An exposed phenylalanine sat on a strand of this target, a bacterial LexA family protein, between a loop with two consecutive glycines and a strip of small aliphatic side chains, with an acidic loop nearby. The binder was a nanobody. All structures and changes in binding described here are a model's predictions, and none was observed experimentally.

Target sequence: MAFGGCVRKMCWPDAYPAATYLVRIRGDSLRDLGILDGDIAVVDRSIEARQGQVVVAVVRGEFTAKVLMFEGGIPVLRAANADYPDIRLQPEEDLEVFGVVTSIVCRGLVAA

Starting nanobody: EVQLVESGGGLVQAGGSLRLSCVASGIFSSNTILAWYRQPPGNERDWVATIFGSYIEYADSVKGRFTVSRDNAKNTLYLQMNSLEPEDTATYYCWDITRSIWGQGTLVTVSS

Structure prediction before any mutation:
């Protein structure tokens, strides 16, 4: 059942390969892609991340979900929300791409 | 615990070619972000190339002359350097951005 443009069906990917993870989205930095606070991201660690995809990354010790971009050979993590600045990495800073977000699962509402 | 070891540096005449190798003691995955940097004598490290899955980007100064590639089965990053110029003289470093690990460097000297 969809509410407010979000598909609120629960579809657990337990039948997926071992490289599949569920991650709860916090904040609204991906709002313009329809990814909202509290959504569940399905993350696939087995596939090649490419420029322009939403990834879960570890940067400066923190997990974040952002659009992966490269500018001048340097990774840039870009929000899908104009209120958020790009996360631009210095050449010496580390970045781990944990996995690619392949789908979003909204939590369904249970009728009382 | 992961170490990177560069090799293949040496003395070469202008117009010549060298192939640098960077062997990791750990595993490169498709999500490992890898780069080559170089440090000319008396100068700061300059970016040369980045490779991440199918994404490859080069500094303008080396485009068309240098080719980066990787062999994940051998945990090896390569830099093929053609049409070498004296300005390419530098210590070349491989960098695993994902783990924030640098190699020890290999010296390339290009003589006229």
């Amino acid at each position: 059942m969809a509410f407010g443009g979000c598909v609120r069906k629960m579809c657990w990917p337990d039948a997926y390969p071992a490289a599949t993870y569920l991650v709860r989205i916090r904040g609204d930095s991906l709002r313009d892609l329809g990814i909202l606070d509290g959504d569940i991201a399905v993350v696939d660690r087995s596939i090649e991340a490419r420029q322009g995809q939403v990834v879960v990354a570890v940067v400066r010790g923190e997990f974040t979900a952002k659009v992966l971009m490269f500018e001048g050979g340097i990774p840039v993590l870009r929000a899908a929300n104009a209120d958020y600045p790009d996360i631009r990495l210095q050449p010496e800073e580390d970045l781990e791409v944990f996995g690619v977000v392949t789908s979003i699962v909204c939590r369904g509402l249970v009728a009382a | 615990e992961v170490q990177l070891v560069e090799s293949g540096g040496g003395l070469v005449q202008a117009g010549g070619s060298l192939r640098l190798s960077c062997v990791a003691s750990g595993i490169f995955s498709s999500n490992t972000i890898l780069a080559w940097y170089r440090q000319p004598p008396g100068n700061e490290r300059d970016w040369v190339a980045t490779i991440f899955g199918s994404y490859i980007e080069y500094a303008d100064s080396v485009k068309g002359r240098f080719t980066v590639s990787r062999d994940n089965a051998k945990n090896t990053l390569y830099l093929q350097m053609n049409s070498l110029e004296p300005e390419d003289t530098a210590t070349y470093y491989c960098w695993d951005i994902t783990r924030s690990i640098w190699g020890q460097g290999t010296l390339v000297t290009v003589s006229s």

Residues are numbered sequentially along each chain, not by an antibody scheme. At the start, the nanobody's CDR2 covered that phenylalanine, the target's Phe70, while framework Trp47 lay against target Gly72 and Gly73. CDR1 reached the target's Ala49 and Pro75, and CDR3 met its loop from Pro91 to Asp94. Each variant made one edit to the running best.

The first put isoleucine in place of Trp95, a CDR3 residue that rested on the target's Pro91 and Glu92. It ranked worse, and the model could not place it with confidence. A branched aliphatic side chain may have been a poor substitute for a flat ring beside the proline.

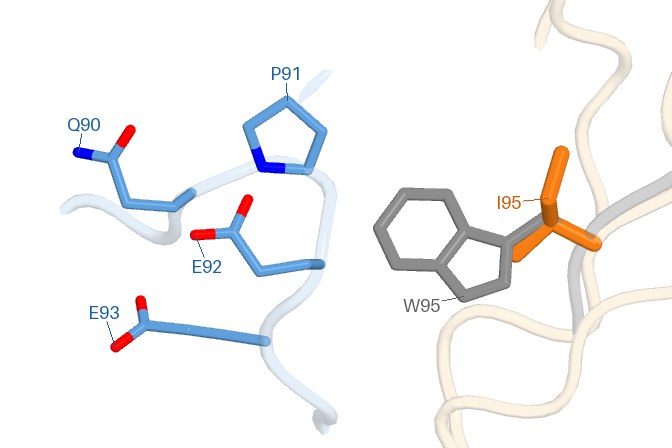
Isoleucine (new side chain, orange) in place of Trp95 (old, gray), laid onto the earlier pose near target Pro91 and Glu92 (blue). The close-ups each come from a single predicted structure, whose polar contacts are dashed; some don't hold up in repeat predictions, and the text doesn't count them.

Leucine in place of Thr98 altered a CDR3 residue that only grazed target Asp94, Leu95 and Glu96. Predicted binding was reduced. No reliable pose emerged, and such faint original contacts did little to explain the loss.

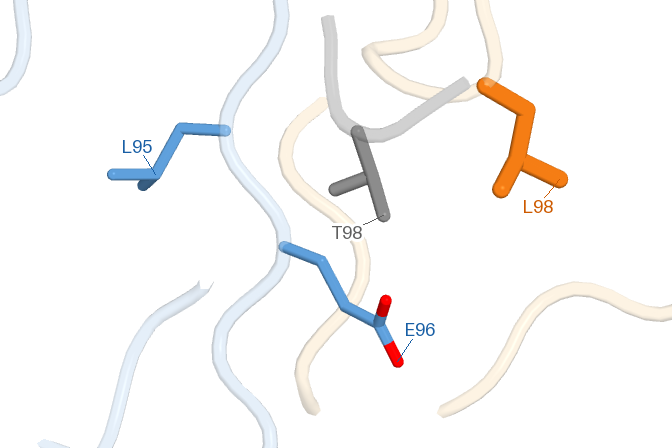
Leucine in place of Thr98, laid onto the earlier pose beside target Leu95 and Glu96.

Histidine in place of Trp95 returned to the ring lying on target Pro91 and Glu92. This variant ranked better and became the running best. The histidine held no consistent contact with the target, so the contacts left the gain unexplained; a smaller, more polar ring may simply have been easier to accommodate by the acidic loop.

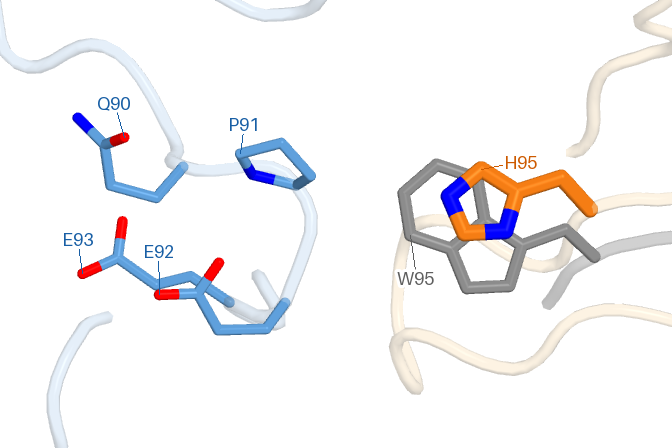
Histidine in place of Trp95, with target Gln90 to Glu93.

In CDR2, leucine in place of Thr50 replaced a residue that touched target Gly73 and hydrogen-bonded to its backbone. The edit was predicted to be very harmful, and the pose became uncertain. Leucine has no hydroxyl to make that bond, and its extra bulk probably fitted badly so near the target's main chain.

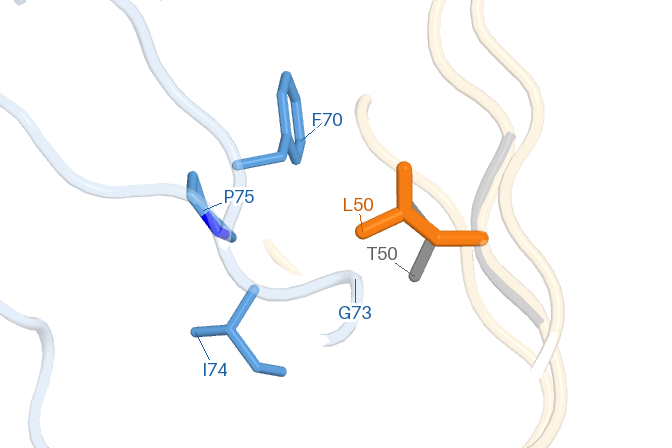
Leucine in place of Thr50, laid onto the earlier pose near target Phe70 and Gly73.

Alanine in place of Ser100 changed a CDR3 residue that hydrogen-bonded to the backbone of target Pro91 and Glu92 and lay against Asp94. It was predicted to be beneficial and was carried forward. The alanine nestled against target Glu93 and Asp94 without those bonds, which suggested that a close fit mattered more here than a hydroxyl that water could satisfy equally well.

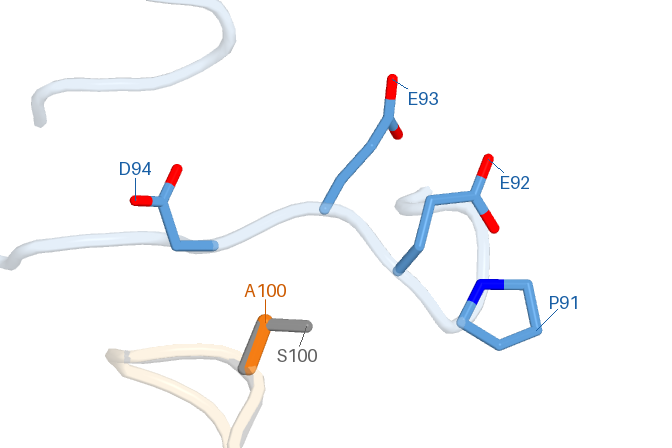
Alanine in place of Ser100, with target Pro91 to Asp94.

Leucine in place of Phe52 addressed the CDR2 ring that spanned target Ala49, Leu68, Phe70 and Val97. The variant ranked worse. Leucine still touched Ala49 and Phe70 but no longer reached Leu68 or Val97, so it probably left this hydrophobic patch partly unfilled.

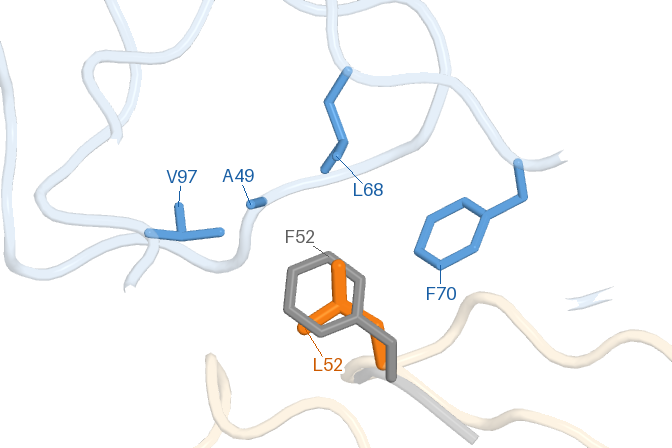
Leucine in place of Phe52, with target Ala49, Leu68, Phe70 and Val97.

Next door, lysine in place of Gly53 added a long, charged side chain where the nanobody had just brushed target Glu48. Predicted binding was sharply reduced, with no dependable pose. Opposite charges might have attracted, but the CDR2 turn may have needed glycine's flexibility or lacked room for a side chain.

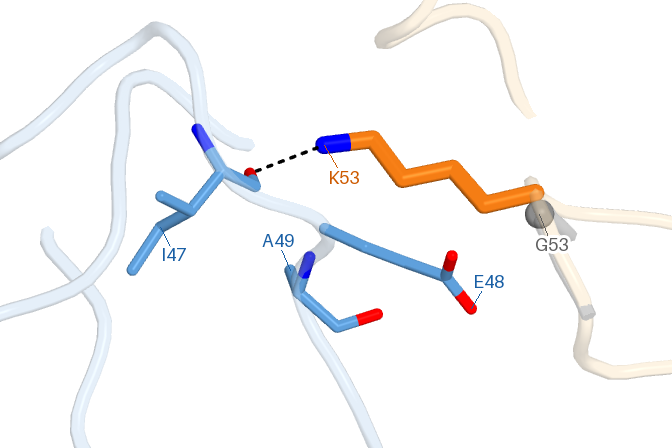
Lysine in place of Gly53, with target Ile47, Glu48 and Ala49.

Histidine in place of Thr98 came when that threonine had closer contacts: it touched target Glu96 and made two kinds of hydrogen bond to the backbone of Leu95, one from its own main chain. The edit was predicted to be strongly deleterious, and the complex could not be modelled confidently. Like leucine earlier, histidine may have been too bulky for this close approach to the target's backbone.

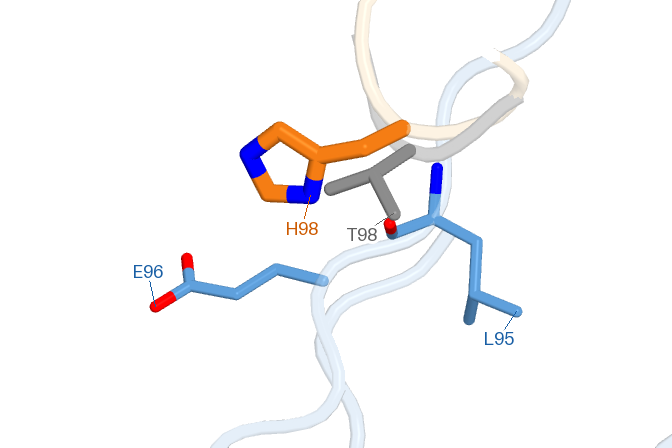
Histidine in place of Thr98, beside target Leu95 and Glu96.

Leucine in place of Thr50 was then tried again, now with Ala100 present and the threonine still touching and bonded to target Gly73. Once more it ranked far worse and gave no trustworthy pose. The change in CDR3 had apparently not eased the need for a small polar residue here.

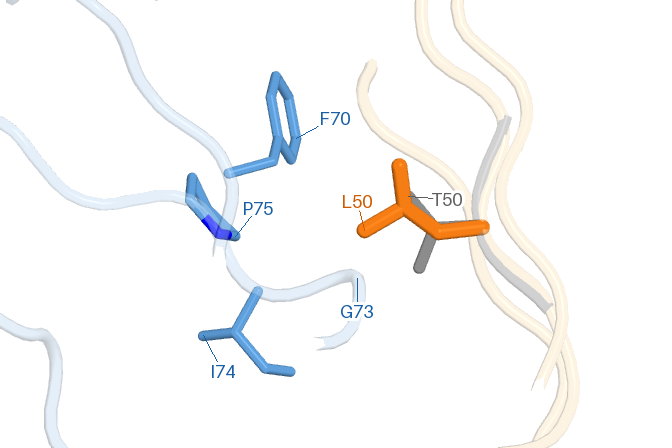
Leucine in place of Thr50, laid onto the earlier pose with target Phe70 and Gly73 to Pro75.

In CDR1, arginine in place of Asn31 lengthened a side chain that by then lay against target Val97. Predicted binding was improved, and this became the running best. The arginine hydrogen-bonded to the backbone of target Arg45 and Val97. Those bonds plausibly outweighed both the nearby positive charge of Arg45 and the loss of one bond from the nanobody's Thr98 to target Leu95.

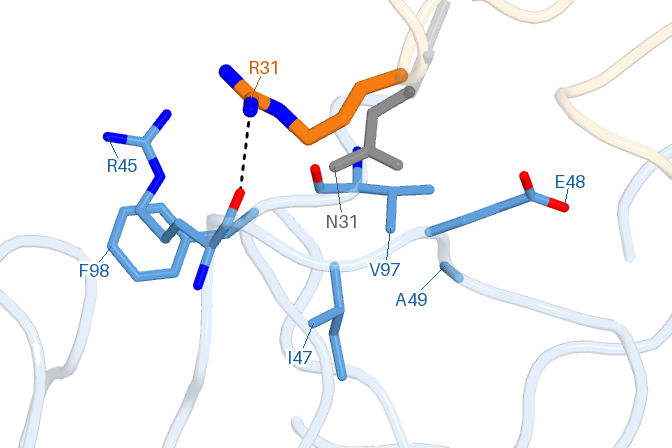
Arginine in place of Asn31, with target Arg45, Val97 and Phe98.

Tryptophan in place of Tyr55 enlarged a CDR2 ring that leaned on target Phe70. It was predicted to be very harmful. The tryptophan still touched Phe70, so the contacts did not account for the drop, though tyrosine's particular shape or its hydroxyl may have mattered.

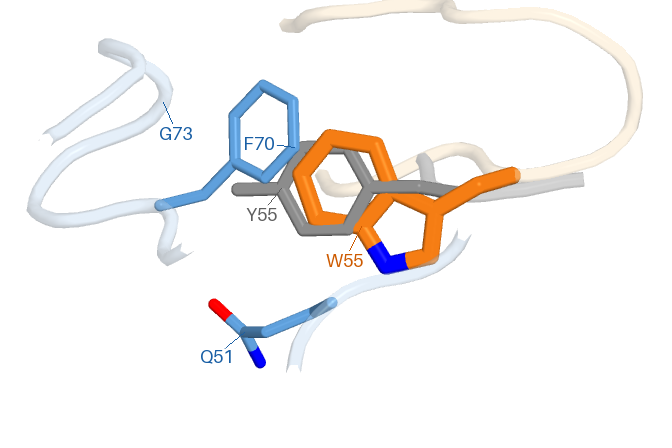
Tryptophan in place of Tyr55, with target Gln51, Phe70 and Gly73.

Aspartate in place of Thr98 introduced a negative charge where the nanobody's main chain paired with that of target Leu95. This variant ranked worse. It adopted a different pose, in which the aspartate formed a salt bridge with target Arg45 and hydrogen bonds with Lys9 and Tyr21. The acidic surroundings of the original position may have repelled it, and neither this residue nor the two bulkier ones matched threonine's small, neutral side chain.

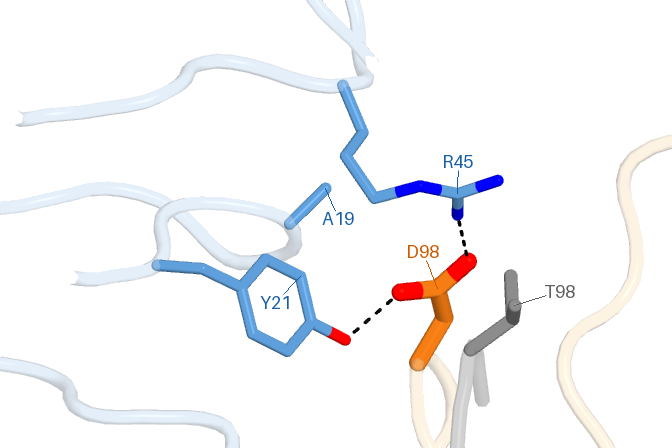
Aspartate in place of Thr98, with the old binder laid onto the new pose near target Tyr21 and Arg45.

Glutamine in place of Ile97 made a CDR3 residue polar where it had rested on target Pro75. The edit was predicted to be helpful and joined the running best. Glutamine kept the Pro75 contact, hydrogen-bonded to the backbone of target Gln90 and Glu93, and paired its main chain with that of Leu95. Elsewhere, the nanobody's Ile33, Thr50 and Tyr55 gained contacts with target Leu95, Phe70 and Gln51, respectively. Anchoring the loop through the amide probably seated the whole interface more closely.

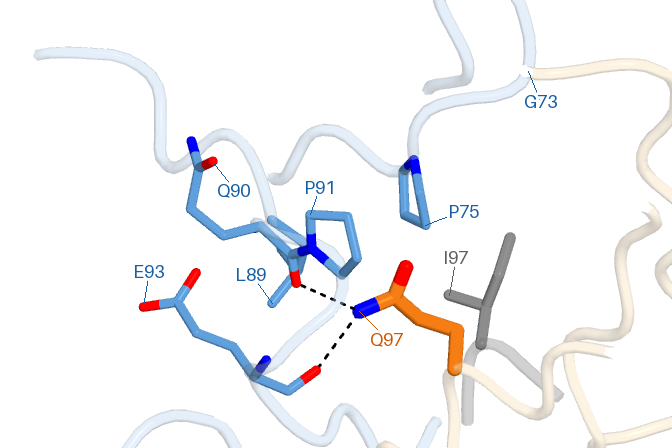
Glutamine in place of Ile97, with target Pro75, Gln90 and Glu93.

Glutamate in place of Gln97 kept the shape of the residue that now contacted target Pro75, Gln90, Glu93 and Leu95, but added a charge. Predicted binding was greatly reduced, and no pose was convincing. A carboxylate cannot donate hydrogen bonds to backbone carbonyls as an amide can, and it was probably also repelled by the acidic loop.

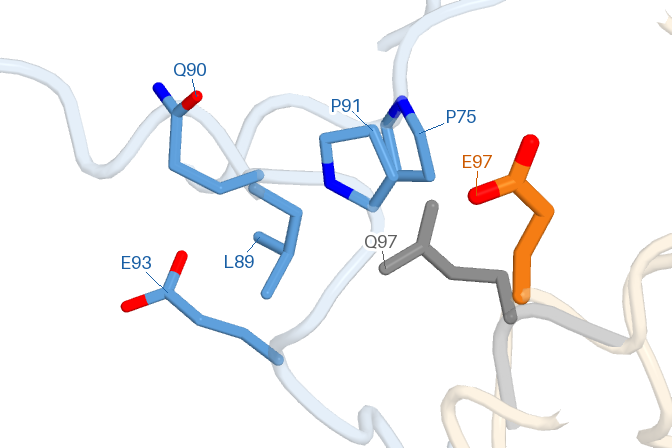
Glutamate in place of Gln97, laid onto the earlier pose near target Pro75, Gln90 and Glu93.

Glutamine in place of Phe52 brought an amide to the patch formed by target Ala49, Leu68, Phe70 and Val97. It ranked far worse. The glutamine touched Phe70 and bonded to the backbone of Ala49, while the nanobody's Arg31 and Thr98 picked up contacts of their own. As with leucine, however, position 52 lost Leu68 and Val97, and polar bonds seemed unable to replace that hydrophobic cover.

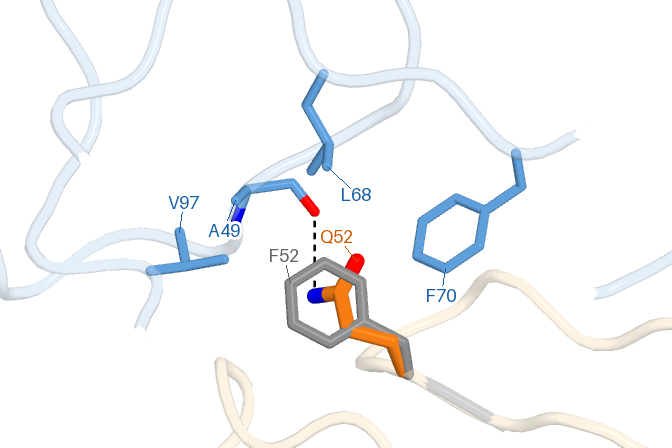
Glutamine in place of Phe52, with target Ala49, Leu68, Phe70 and Val97.

Leucine in place of Tyr55 removed the ring that now lay against both target Gln51 and Phe70. The model predicted this to be strongly deleterious and found no secure pose. Taken with the tryptophan variant, this suggested that hydrophobicity alone was not enough here.

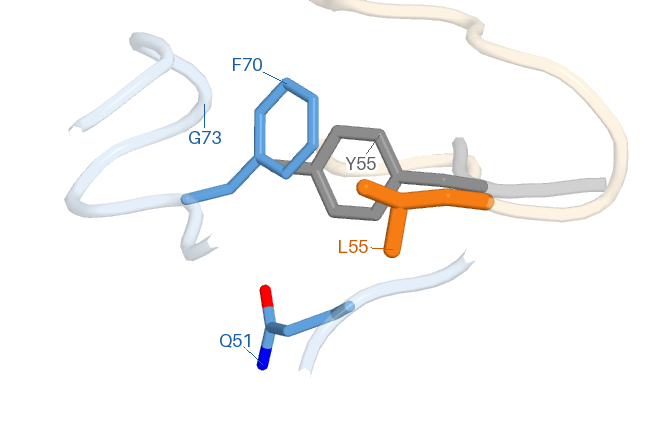
Leucine in place of Tyr55, with target Gln51, Phe70 and Gly73.

Tryptophan in place of His95 restored the starting residue, at a stage when the histidine touched target Pro91 and hydrogen-bonded to its backbone. Predicted binding was reduced. Tryptophan again lay on Pro91 and Glu92, but without that bond. The nanobody also lost contacts from Thr98 to target Leu95, Ala100 to Glu92 and Trp102 to Pro91, as though the larger ring held CDR3 away from the target.

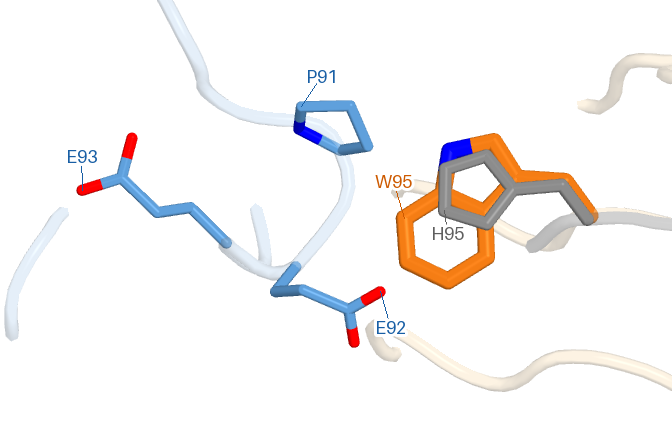
Tryptophan in place of His95, with target Pro91, Glu92 and Glu93.

Threonine in place of Tyr55 offered a hydroxyl without the ring that contacted target Gln51 and Phe70. The variant ranked far worse. Threonine bonded to the backbone of Gln51 but lost Phe70. Although the nanobody's Arg31 gained a bond to target Phe98, its Gln97 and Thr98 both lost their main-chain pairing with target Leu95. Tyrosine's specific combination of size, ring and hydroxyl probably helped to set the pose.

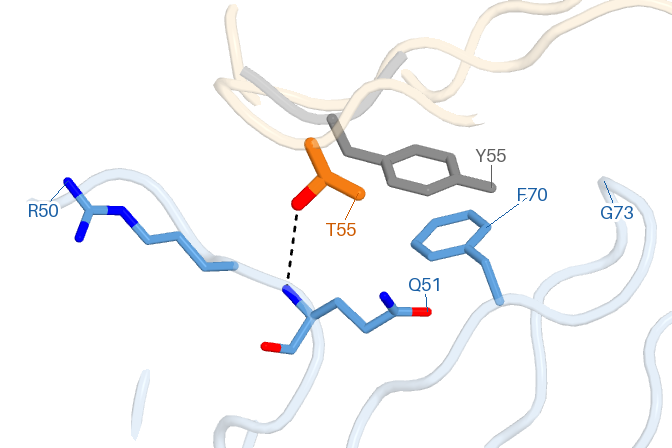
Threonine in place of Tyr55, with target Gln51, Phe70 and Gly73.

The best design overall carried Arg31, His95, Gln97 and Ala100. It ranked far better than the start, and its predicted interface was confident.

Final nanobody: EVQLVESGGGLVQAGGSLRLSCVASGIFSSRTILAWYRQPPGNERDWVATIFGSYIEYADSVKGRFTVSRDNAKNTLYLQMNSLEPEDTATYYCHDQTRAIWGQGTLVTVSS

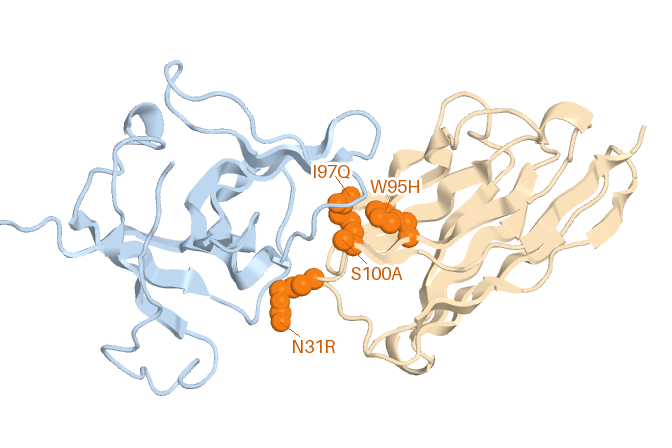
The whole final complex, with the target pale blue, the nanobody pale orange and the side chains that differ from the start as orange spheres.

The predictions favored a binder that combined aromatic cover around the target's Phe70 with hydrogen bonds to its exposed backbone. In CDR2, that meant phenylalanine at 52 to reach target Leu68 and Val97, tyrosine at 55 against Gln51 and Phe70, a small hydroxyl-bearing threonine at 50 by Gly73, and glycine at 53. In CDR1, a long donor, arginine at 31, reached the backbone of target Arg45 and Val97. Along the target's stretch from Gln90 to Leu95, the model preferred neutral, closely fitting CDR3 residues: a compact polar ring at 95, an amide at 97, threonine at 98 and alanine at 100. The nanobody's Ile33, Trp47 and Ser54 also made contacts but were never varied. The changes to avoid, by these predictions, were acidic residues at 97 or 98, added bulk at 50, 53 or 98, and swapping either CDR2 ring for a smaller side chain or, at 55, for tryptophan.